# A nanobody against a Kribbella nuclease superfamily protein

The target is a PD-(D/E)XK nuclease superfamily protein from Kribbella: MNFGIAMSTLAGENPLALKLYLLTRTGNVDYDEAAAMVVAACELWPARAIAAASHAAEPDAEWTSPNHSTCDLIGLAAEGITPRVLLIDVKGC

Our starting binder is a nanobody: QVQLQESGGGLEQAGDSLRLSCAASGLISSSASDGWFRQAPGKEREFVAYISSSGDTTYYTNSVKGRFTISRDNAKNTVYLQMNSLKPEDTAVYYCARSDRRYDSDSDDYPDYWGQGTQVTVSS

A model of the two together, with the target as the first chain:
Amino acid sequence: MNFGIAMSTLAGENPLALKLYLLTRTGNVDYDEAAAMVVAACELWPARAIAAASHAAEPDAEWTSPNHSTCDLIGLAAEGITPRVLLIDVKGC
Amino acid sequence: QVQLQESGGGLEQAGDSLRLSCAASGLISSSASDGWFRQAPGKEREFVAYISSSGDTTYYTNSVKGRFTISRDNAKNTVYLQMNSLKPEDTAVYYCARSDRRYDSDSDDYPDYWGQGTQVTVSS
């Protein structure tokens, strides 16, 4: 079975697989803050917004500003993956 | 060069609806994606909604899901934000934004083009 389960729940077709972005904090990361995330998104700037919305311990600017984090395309998501955080690296775990 | 102009902002009561428009002029790209951002006083600009160039893919920040709908009319080069069930926390300056960037530009984390903004104020 490919990701048919996720596909059977879609309201329509996604003509392009989402991109995978690695976001990485460039400054100090305090205890219990996220240091990095992998995000599935259509484009880079929505990826930063999704990351910021997913974790509240640090200010949103740590993800939305390129002065505070890098955001690199690392691949494509499997078909049927919706926009979301796929992995989060919390400091102190 | 693309110019974006928002319209439709105003003063509303909680529970009201409002529709923002963003008219694009200048270079027209069939691959441009659009979005709405907002900035409340004392806060950083935050993402609200995204729409792909075809209009087939949309994404919303969690606080507006189910209440706001982004749409586009490519024949008119216009993007809309339908805002239903307005809340006082929706009070902000709303900006439309457009990205013409393609797959191989990843140094610019914000959309390339921005409107001047339109004020939306929601009283309780």

The site centres on a target helix bearing Trp45, Pro46, Arg48, Ala49, Ile50 and Ala53, with Cys42 and Glu43 just before it. Around it lie loop residues such as Leu18 and Pro83, and the strand residues Lys19, Tyr21 and Leu73. Numbering is sequential along each chain, without antibody conventions. All structures and binding changes here are computed, not measured.

At the outset, the binder's Phe37, Phe47, Tyr50 and Pro111 gather around the target's Trp45, and binder Asp109 forms a salt bridge with target Arg48. Each variant mutates the best design so far and is compared with it.

## CDR2 and the target helix

We begin with tyrosine 50 to lysine in CDR2 and tyrosine 103 to tryptophan in CDR3. The modelled interface deteriorates. Tyr50 lies across the target's Cys42, Glu43, Trp45 and Pro46 and hydrogen-bonds to Glu43, while Tyr103 has no lasting contact. The variant finds no reliable pose, perhaps because a charged lysine suits the nonpolar rings of Trp45 and Pro46 poorly.

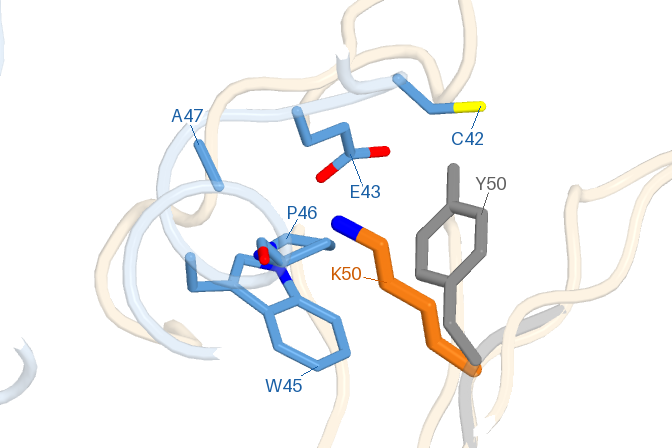
Tyrosine 50 to lysine, overlaid near target Glu43, Trp45 and Pro46, with the old side chain gray, the new one orange and the target's residues blue. In every panel, a dashed line is a polar contact in that particular model; only those that persist from model to model count as bonds in the text.

Tyrosine 50 to tryptophan, with serine 99 to glycine in CDR3, is predicted to be neutral. The indole still covers target Glu43, Trp45 and Pro46 but lacks the hydrogen bond, and position 99 loses its faint contact. The binder shifts, gaining the target's Thr64 and His68 while giving up Cys42, Leu44 and Pro83. These exchanges may cancel out, and we keep the starting design.

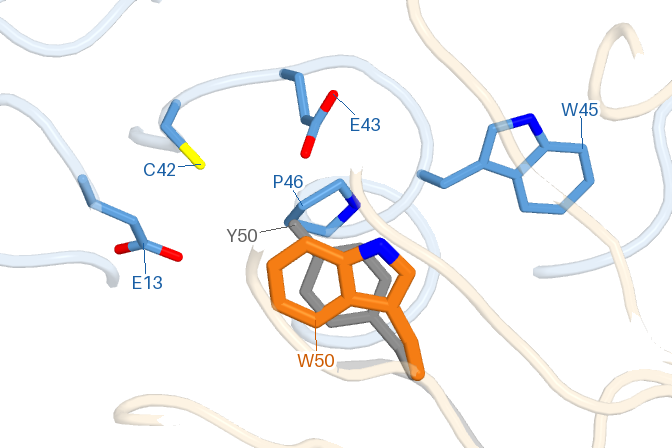
Tyrosine 50 to tryptophan beside target Cys42, Glu43, Trp45 and Pro46.

Next come serine 33 to proline in CDR1 and tyrosine 50 to arginine, and the prediction is deleterious. Both original residues hydrogen-bond to target Glu43. Arginine could in principle pair with that glutamate, but no dependable pose emerges.

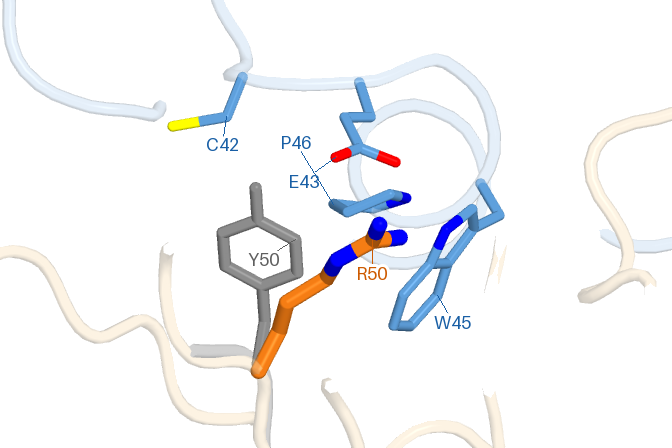
Tyrosine 50 to arginine near target Cys42, Glu43, Trp45 and Pro46.

Now take tyrosine 50 to asparagine, tyrosine 59 to phenylalanine in CDR2, and aspartate 106 to glycine in CDR3. The modelled interface improves greatly. In a shifted pose, Asn50 keeps the target's Trp45 and Pro46 and releases Cys42 and Glu43. Phe59 adds target Ala49 and Ala53 to the tyrosine's contacts with Ile50 and Pro83, a nonpolar patch that plausibly prefers a ring without a hydroxyl. Gly106, like the aspartate before it, only grazes the target. We cannot divide the credit, and all three mutations go forward.

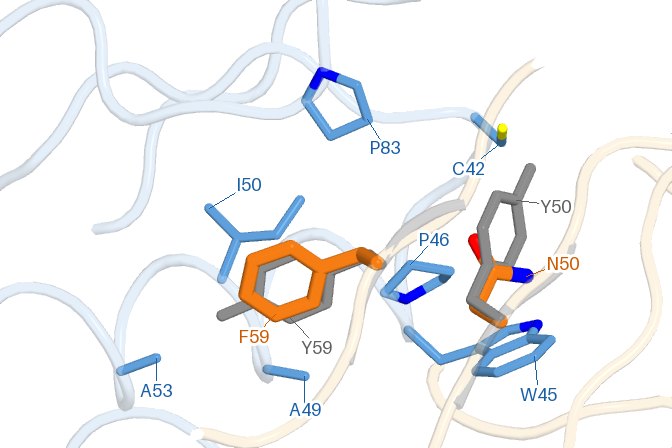
Tyrosine 59 to phenylalanine and tyrosine 50 to asparagine against target Trp45, Pro46, Ala49, Ile50, Ala53 and Pro83.

## Polar contacts around the target's Glu43 and Arg48

With serine 33 to glycine, serine 99 to proline and aspartate 104 to serine, the modelled interface deteriorates sharply. In the best design so far, Ser33 hydrogen-bonds to target Glu43, Ser99 to Glu43 and Trp45, and Asp104 in CDR3 forms a salt bridge with target Lys19, despite lying near the like-charged Glu43. Stripping these polar groups together may explain why no convincing pose remains.

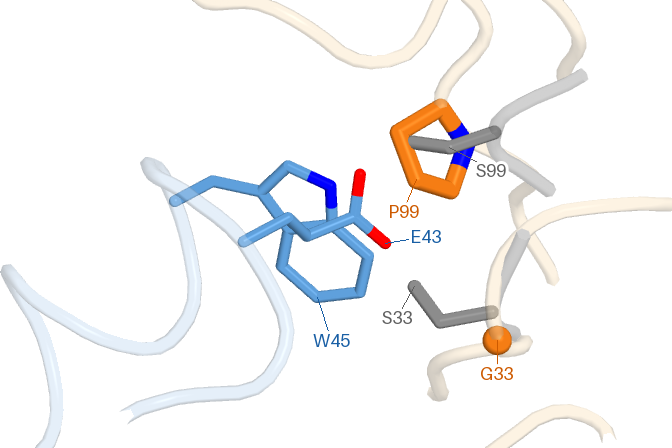
Serine 99 to proline and serine 33 to glycine near target Glu43 and Trp45.

Asparagine 50 to tyrosine, together with aspartate 109 to asparagine in CDR3, is predicted to be strongly deleterious. The bulky ring returns beside target Trp45 and Pro46, and position 109 loses the charge that pairs with target Arg48. Either could contribute to the lack of a reliable pose.

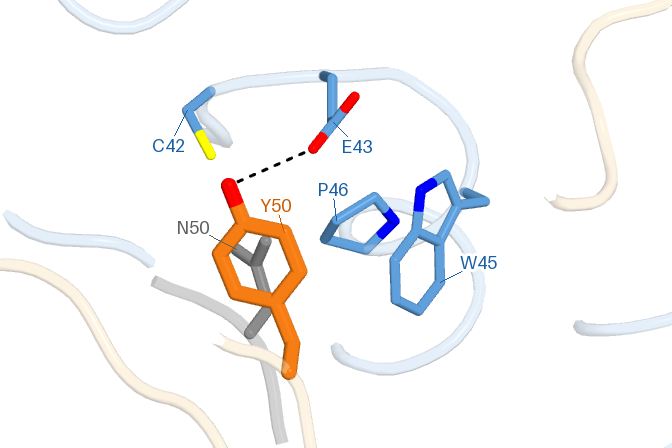
Asparagine 50 to tyrosine beside target Cys42, Glu43, Trp45 and Pro46.

The next variant combines glycine 35 to alanine in CDR1 with serine 52 to proline and threonine 58 to tyrosine in CDR2. The modelled interface deteriorates badly, with no settled pose. The original residues only brush the target's Trp45, Cys42 and Pro83, respectively, so lost contacts explain little. Crowding or backbone strain is possible.

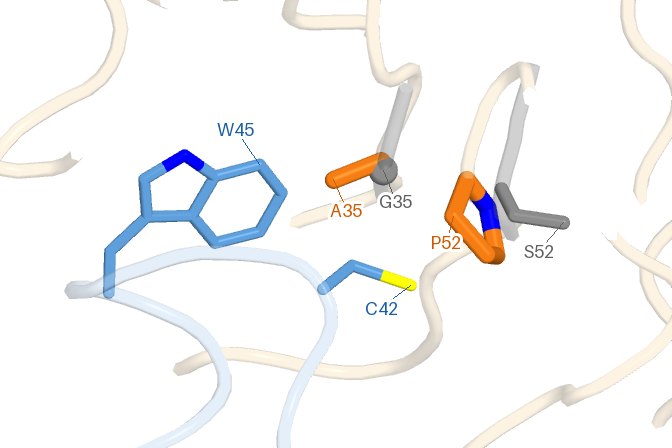
Serine 52 to proline and glycine 35 to alanine near target Cys42 and Trp45.

## The loops and strands beside the helix

Threonine 57 to tyrosine in CDR2, with aspartate 108 to glutamate in CDR3, is predicted to be beneficial. Thr57 touches the target's Cys42 and Pro83. The longer tyrosine packs against target Leu16, Leu18, Thr82 and Pro83, and hydrogen-bonds to the backbone of Leu16. Position 108 stays marginal, so the ring's reach into these loops is the likelier explanation. We carry both forward.

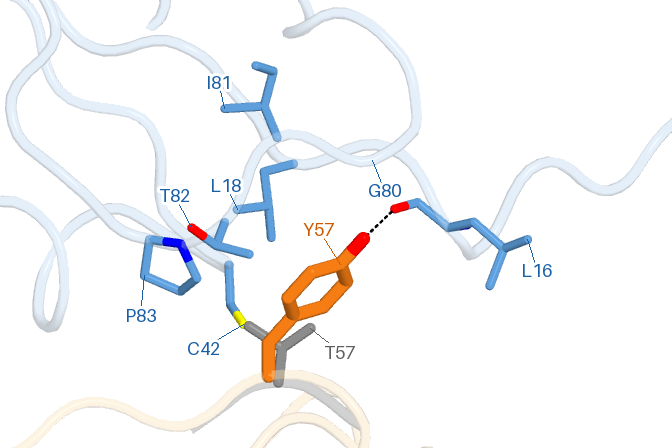
Threonine 57 to tyrosine among target Leu16, Leu18, Thr82 and Pro83.

With aspartate 56 to methionine in CDR2 and serine 107 to threonine in CDR3, the modelled interface improves. Ser107 only skims target Leu44, whereas Thr107 rests on target Leu73, a reasonable partner for its added methyl group. Position 56 remains at the fringe of target Leu16. The gain comes even though binder Ser33 and Ser99 lose their hydrogen bonds to target Glu43. This becomes the best design so far.

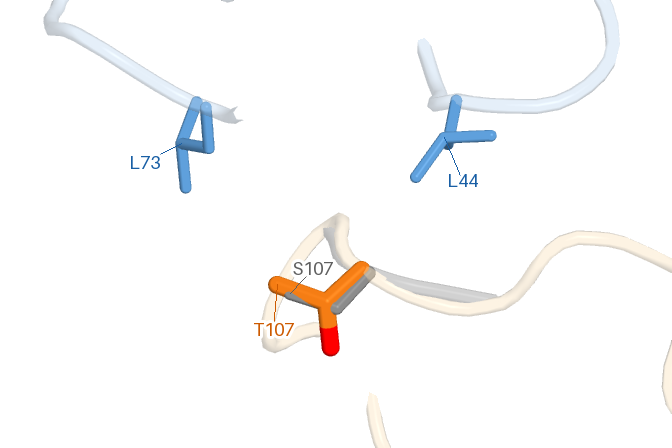
Serine 107 to threonine near target Leu44 and Leu73.

Alanine 32 to threonine in CDR1, tyrosine 57 to serine, and aspartate 112 to proline in CDR3 are together predicted to be deleterious. Ser57 keeps target Pro83 but falls short of Leu18 and Thr82, and binder Asp104 loses its salt bridge with target Lys19. Neither Thr32 nor Pro112 makes steady contact. The result fits a preference for a large side chain at 57.

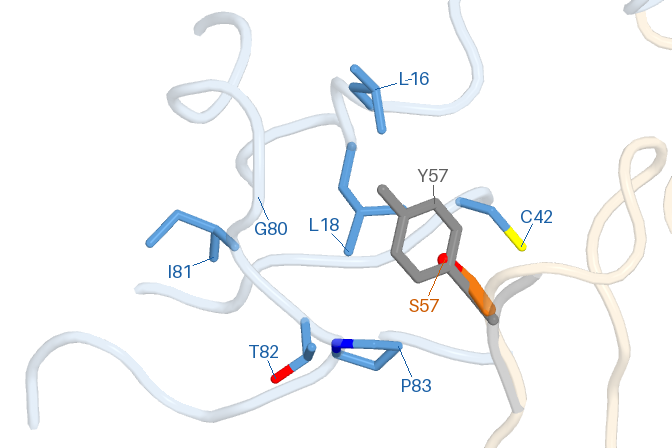
Tyrosine 57 to serine among target Leu18, Thr82 and Pro83.

## Along the helix, from the target's Cys42 to Ala53

In CDR1, we try serine 33 to asparagine and aspartate 34 to tyrosine. The modelled interface deteriorates severely, and no trustworthy pose is found. Both original residues only graze the target near Trp45. The contacts offer no clear cause, though larger side chains may not fit here.

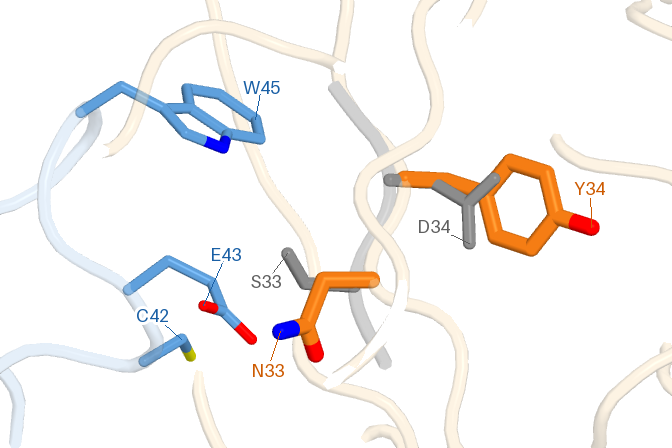
Serine 33 to asparagine and aspartate 34 to tyrosine near target Cys42, Glu43 and Trp45.

Asparagine 50 to tyrosine and phenylalanine 59 to tyrosine restore both starting residues, and the prediction is deleterious. Tyr50 regains its hydrogen bond to target Glu43, as does binder Ser33. But Tyr59 holds only target Ile50, losing Ala53 and Pro83, and binder Arg101 comes near the like-charged target Lys19. Nonpolar packing at 59 seems worth more than bonds to Glu43.

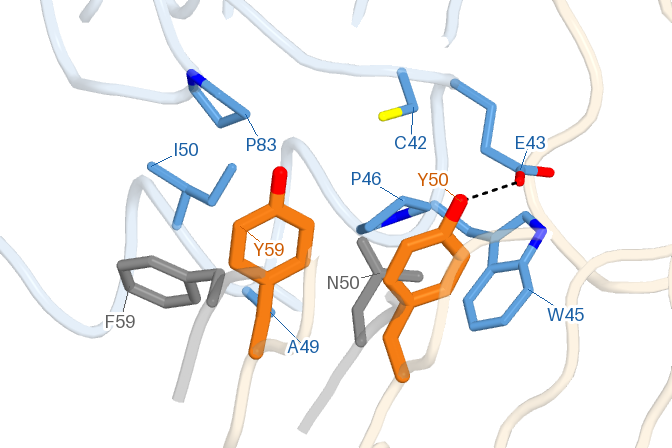
Asparagine 50 to tyrosine and phenylalanine 59 to tyrosine against target Glu43, Trp45, Pro46, Ile50 and Pro83.

Aspartate 34 to leucine with asparagine 50 to histidine is predicted to be highly deleterious. Position 34 still hardly meets target Trp45. His50 adds target Cys42 to Trp45 and Pro46, and binder Ser33 and Ser99 bond to target Glu43 again. Meanwhile, binder Phe59 loses target Pro83, and the backbone hydrogen bond that binder Gly106 now makes to target Tyr21 disappears. Gains near Glu43 apparently fail to offset losses elsewhere.

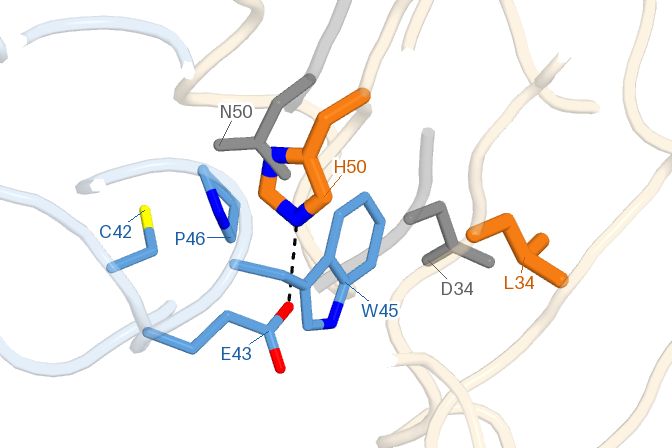
Asparagine 50 to histidine and aspartate 34 to leucine near target Cys42, Glu43, Trp45 and Pro46.

## CDR3 and the target's Tyr21 and Arg48

Here we have aspartate 34 to phenylalanine, serine 52 to phenylalanine and aspartate 109 to tryptophan. The modelled interface deteriorates greatly, leaving no credible pose. Positions 34 and 52 have little contact to lose, but Asp109 pairs with target Arg48 and packs against target Pro66. Tryptophan cannot supply that charge, and the added rings may also crowd the interface.

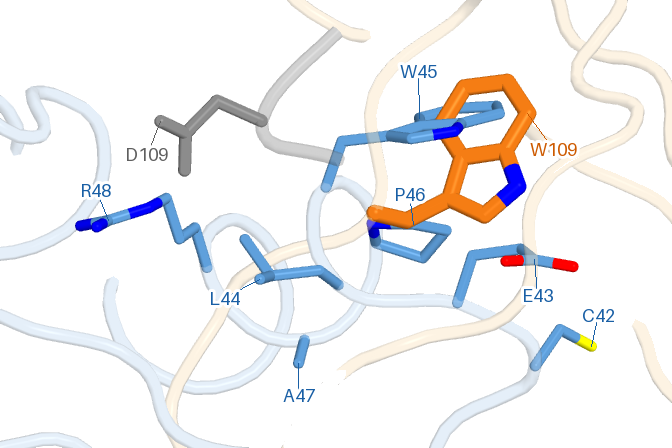
Aspartate 109 to tryptophan near target Leu44, Trp45 and Arg48.

Serine 99 to valine, glycine 106 to leucine and aspartate 109 to serine make a variant predicted to be strongly deleterious. It has no stable pose. Valine lacks the hydroxyl that bonds to target Trp45, and serine lacks the charge for target Arg48. Leucine may also hinder the close backbone approach that glycine makes to target Tyr21.

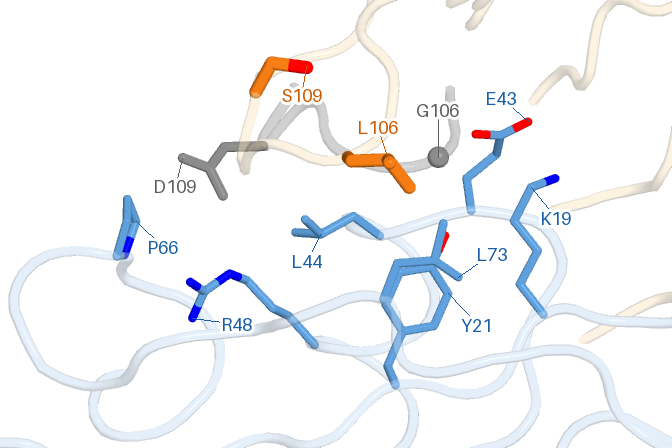
Glycine 106 to leucine and aspartate 109 to serine near target Tyr21, Arg48, Pro66 and Leu73.

## The nonpolar patch around the target's Ile50

With asparagine 50 to threonine and phenylalanine 59 to alanine, the modelled interface deteriorates by a wide margin. Thr50 keeps the target's Trp45 and Pro46, but Ala59 reaches only target Ile50, giving up Ala53 and Pro83. The binder shifts, recovering hydrogen bonds to target Glu43 and losing the one to Tyr21. Alanine is probably too small for this patch.

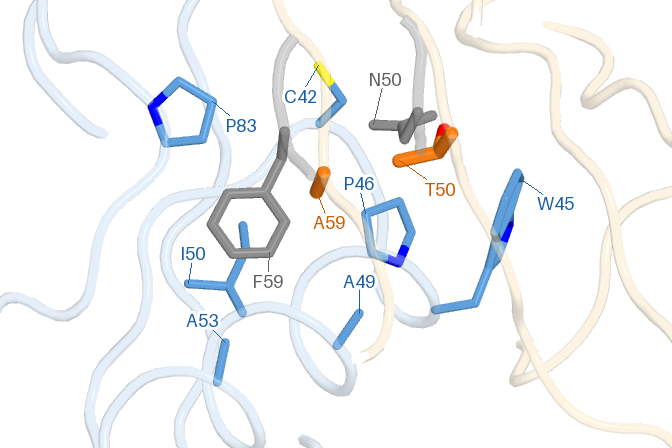
Phenylalanine 59 to alanine and asparagine 50 to threonine against target Trp45, Pro46, Ile50, Ala53 and Pro83.

For asparagine 50 to valine with phenylalanine 59 to tryptophan, the prediction is strongly deleterious. Val50 preserves the asparagine's contacts, and Trp59 adds target Ala49 to those of the phenylalanine. However, the binder's framework Asn62 loses its packing and backbone hydrogen bond at target Ala53, and binder Asp104 parts from target Lys19. The larger ring may displace its neighbours, although valine could share the blame.

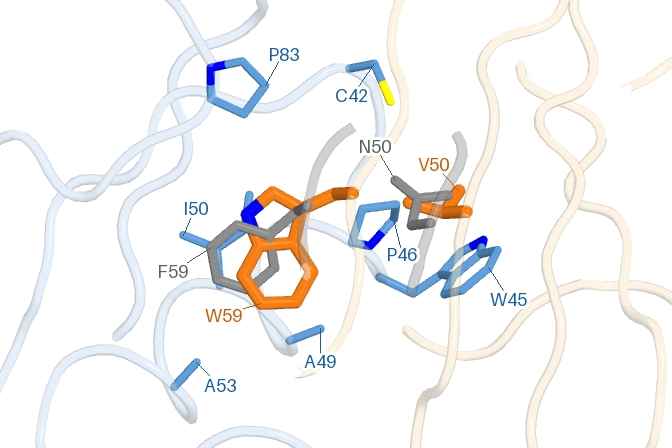
Phenylalanine 59 to tryptophan and asparagine 50 to valine against target Trp45, Pro46, Ala49, Ile50, Ala53 and Pro83.

Alanine 32 to histidine, phenylalanine 59 to methionine and glycine 106 to phenylalanine come next. The modelled interface deteriorates steeply, and the binder's placement becomes uncertain. Ala32 only brushes target Glu43. Methionine may cover target Ile50, Ala53 and Pro83 less well than a flat ring, and phenylalanine may obstruct the approach to target Tyr21.

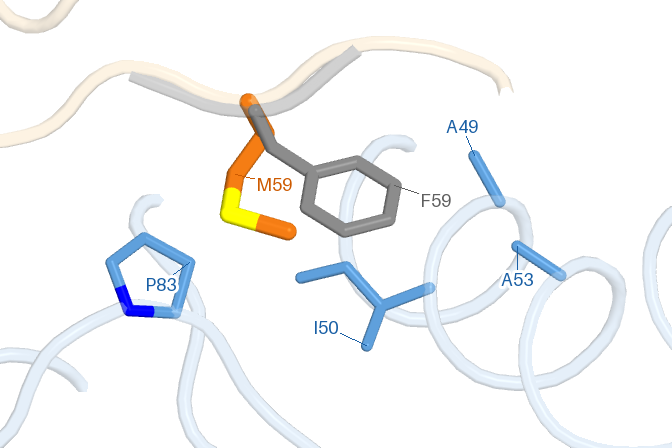
Phenylalanine 59 to methionine near target Ala49, Ile50, Ala53 and Pro83.

## What this target asks of a binder

The best design overall carries Asn50, Met56, Tyr57, Phe59, Gly106, Thr107 and Glu108. Its modelled interface is confidently placed and far better than the starting one.

Its sequence is: QVQLQESGGGLEQAGDSLRLSCAASGLISSSASDGWFRQAPGKEREFVANISSSGMYTFYTNSVKGRFTISRDNAKNTVYLQMNSLKPEDTAVYYCARSDRRYDSGTEDYPDYWGQGTQVTVSS

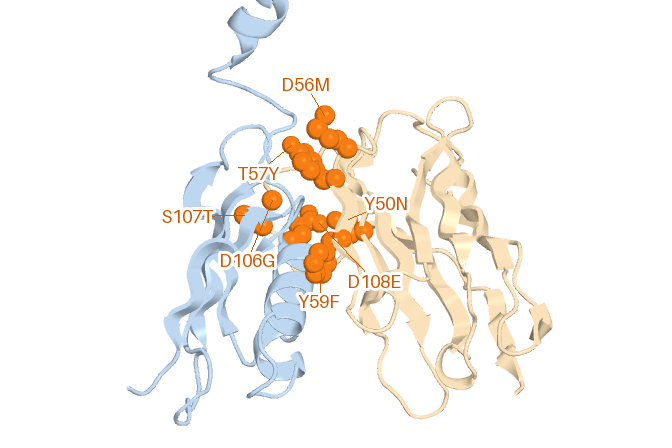
The whole final complex, with the target pale blue, the binder pale orange and the side chains that differ from the start as orange spheres.

The predictions favor a binder that surrounds the target's Trp45 with Phe37, Phe47, Pro111 and a compact, uncharged Asn50. They favor phenylalanine at binder position 59, over target Ile50, Ala53 and Pro83, and tyrosine at 57, reaching target Leu18 and Thr82. Binder Asn62 bonds to the backbone of target Ala53 alongside them.

In the binder's CDR3, the favored pattern is a hydroxyl at 99 for target Trp45, aspartates at 104 and 109 for target Lys19 and Arg48, glycine at 106 beside target Tyr21, and threonine at 107 against target Leu73. Since every variant combines mutations, these individual preferences remain inferences.

On the binder, the predictions argue against positive charge at 50, bulky residues at 34 or 106, replacing Phe59, and removing the charge at 109. They also discourage pursuing hydrogen bonds to the target's Glu43 at the expense of the nonpolar packing and the contacts with its strands.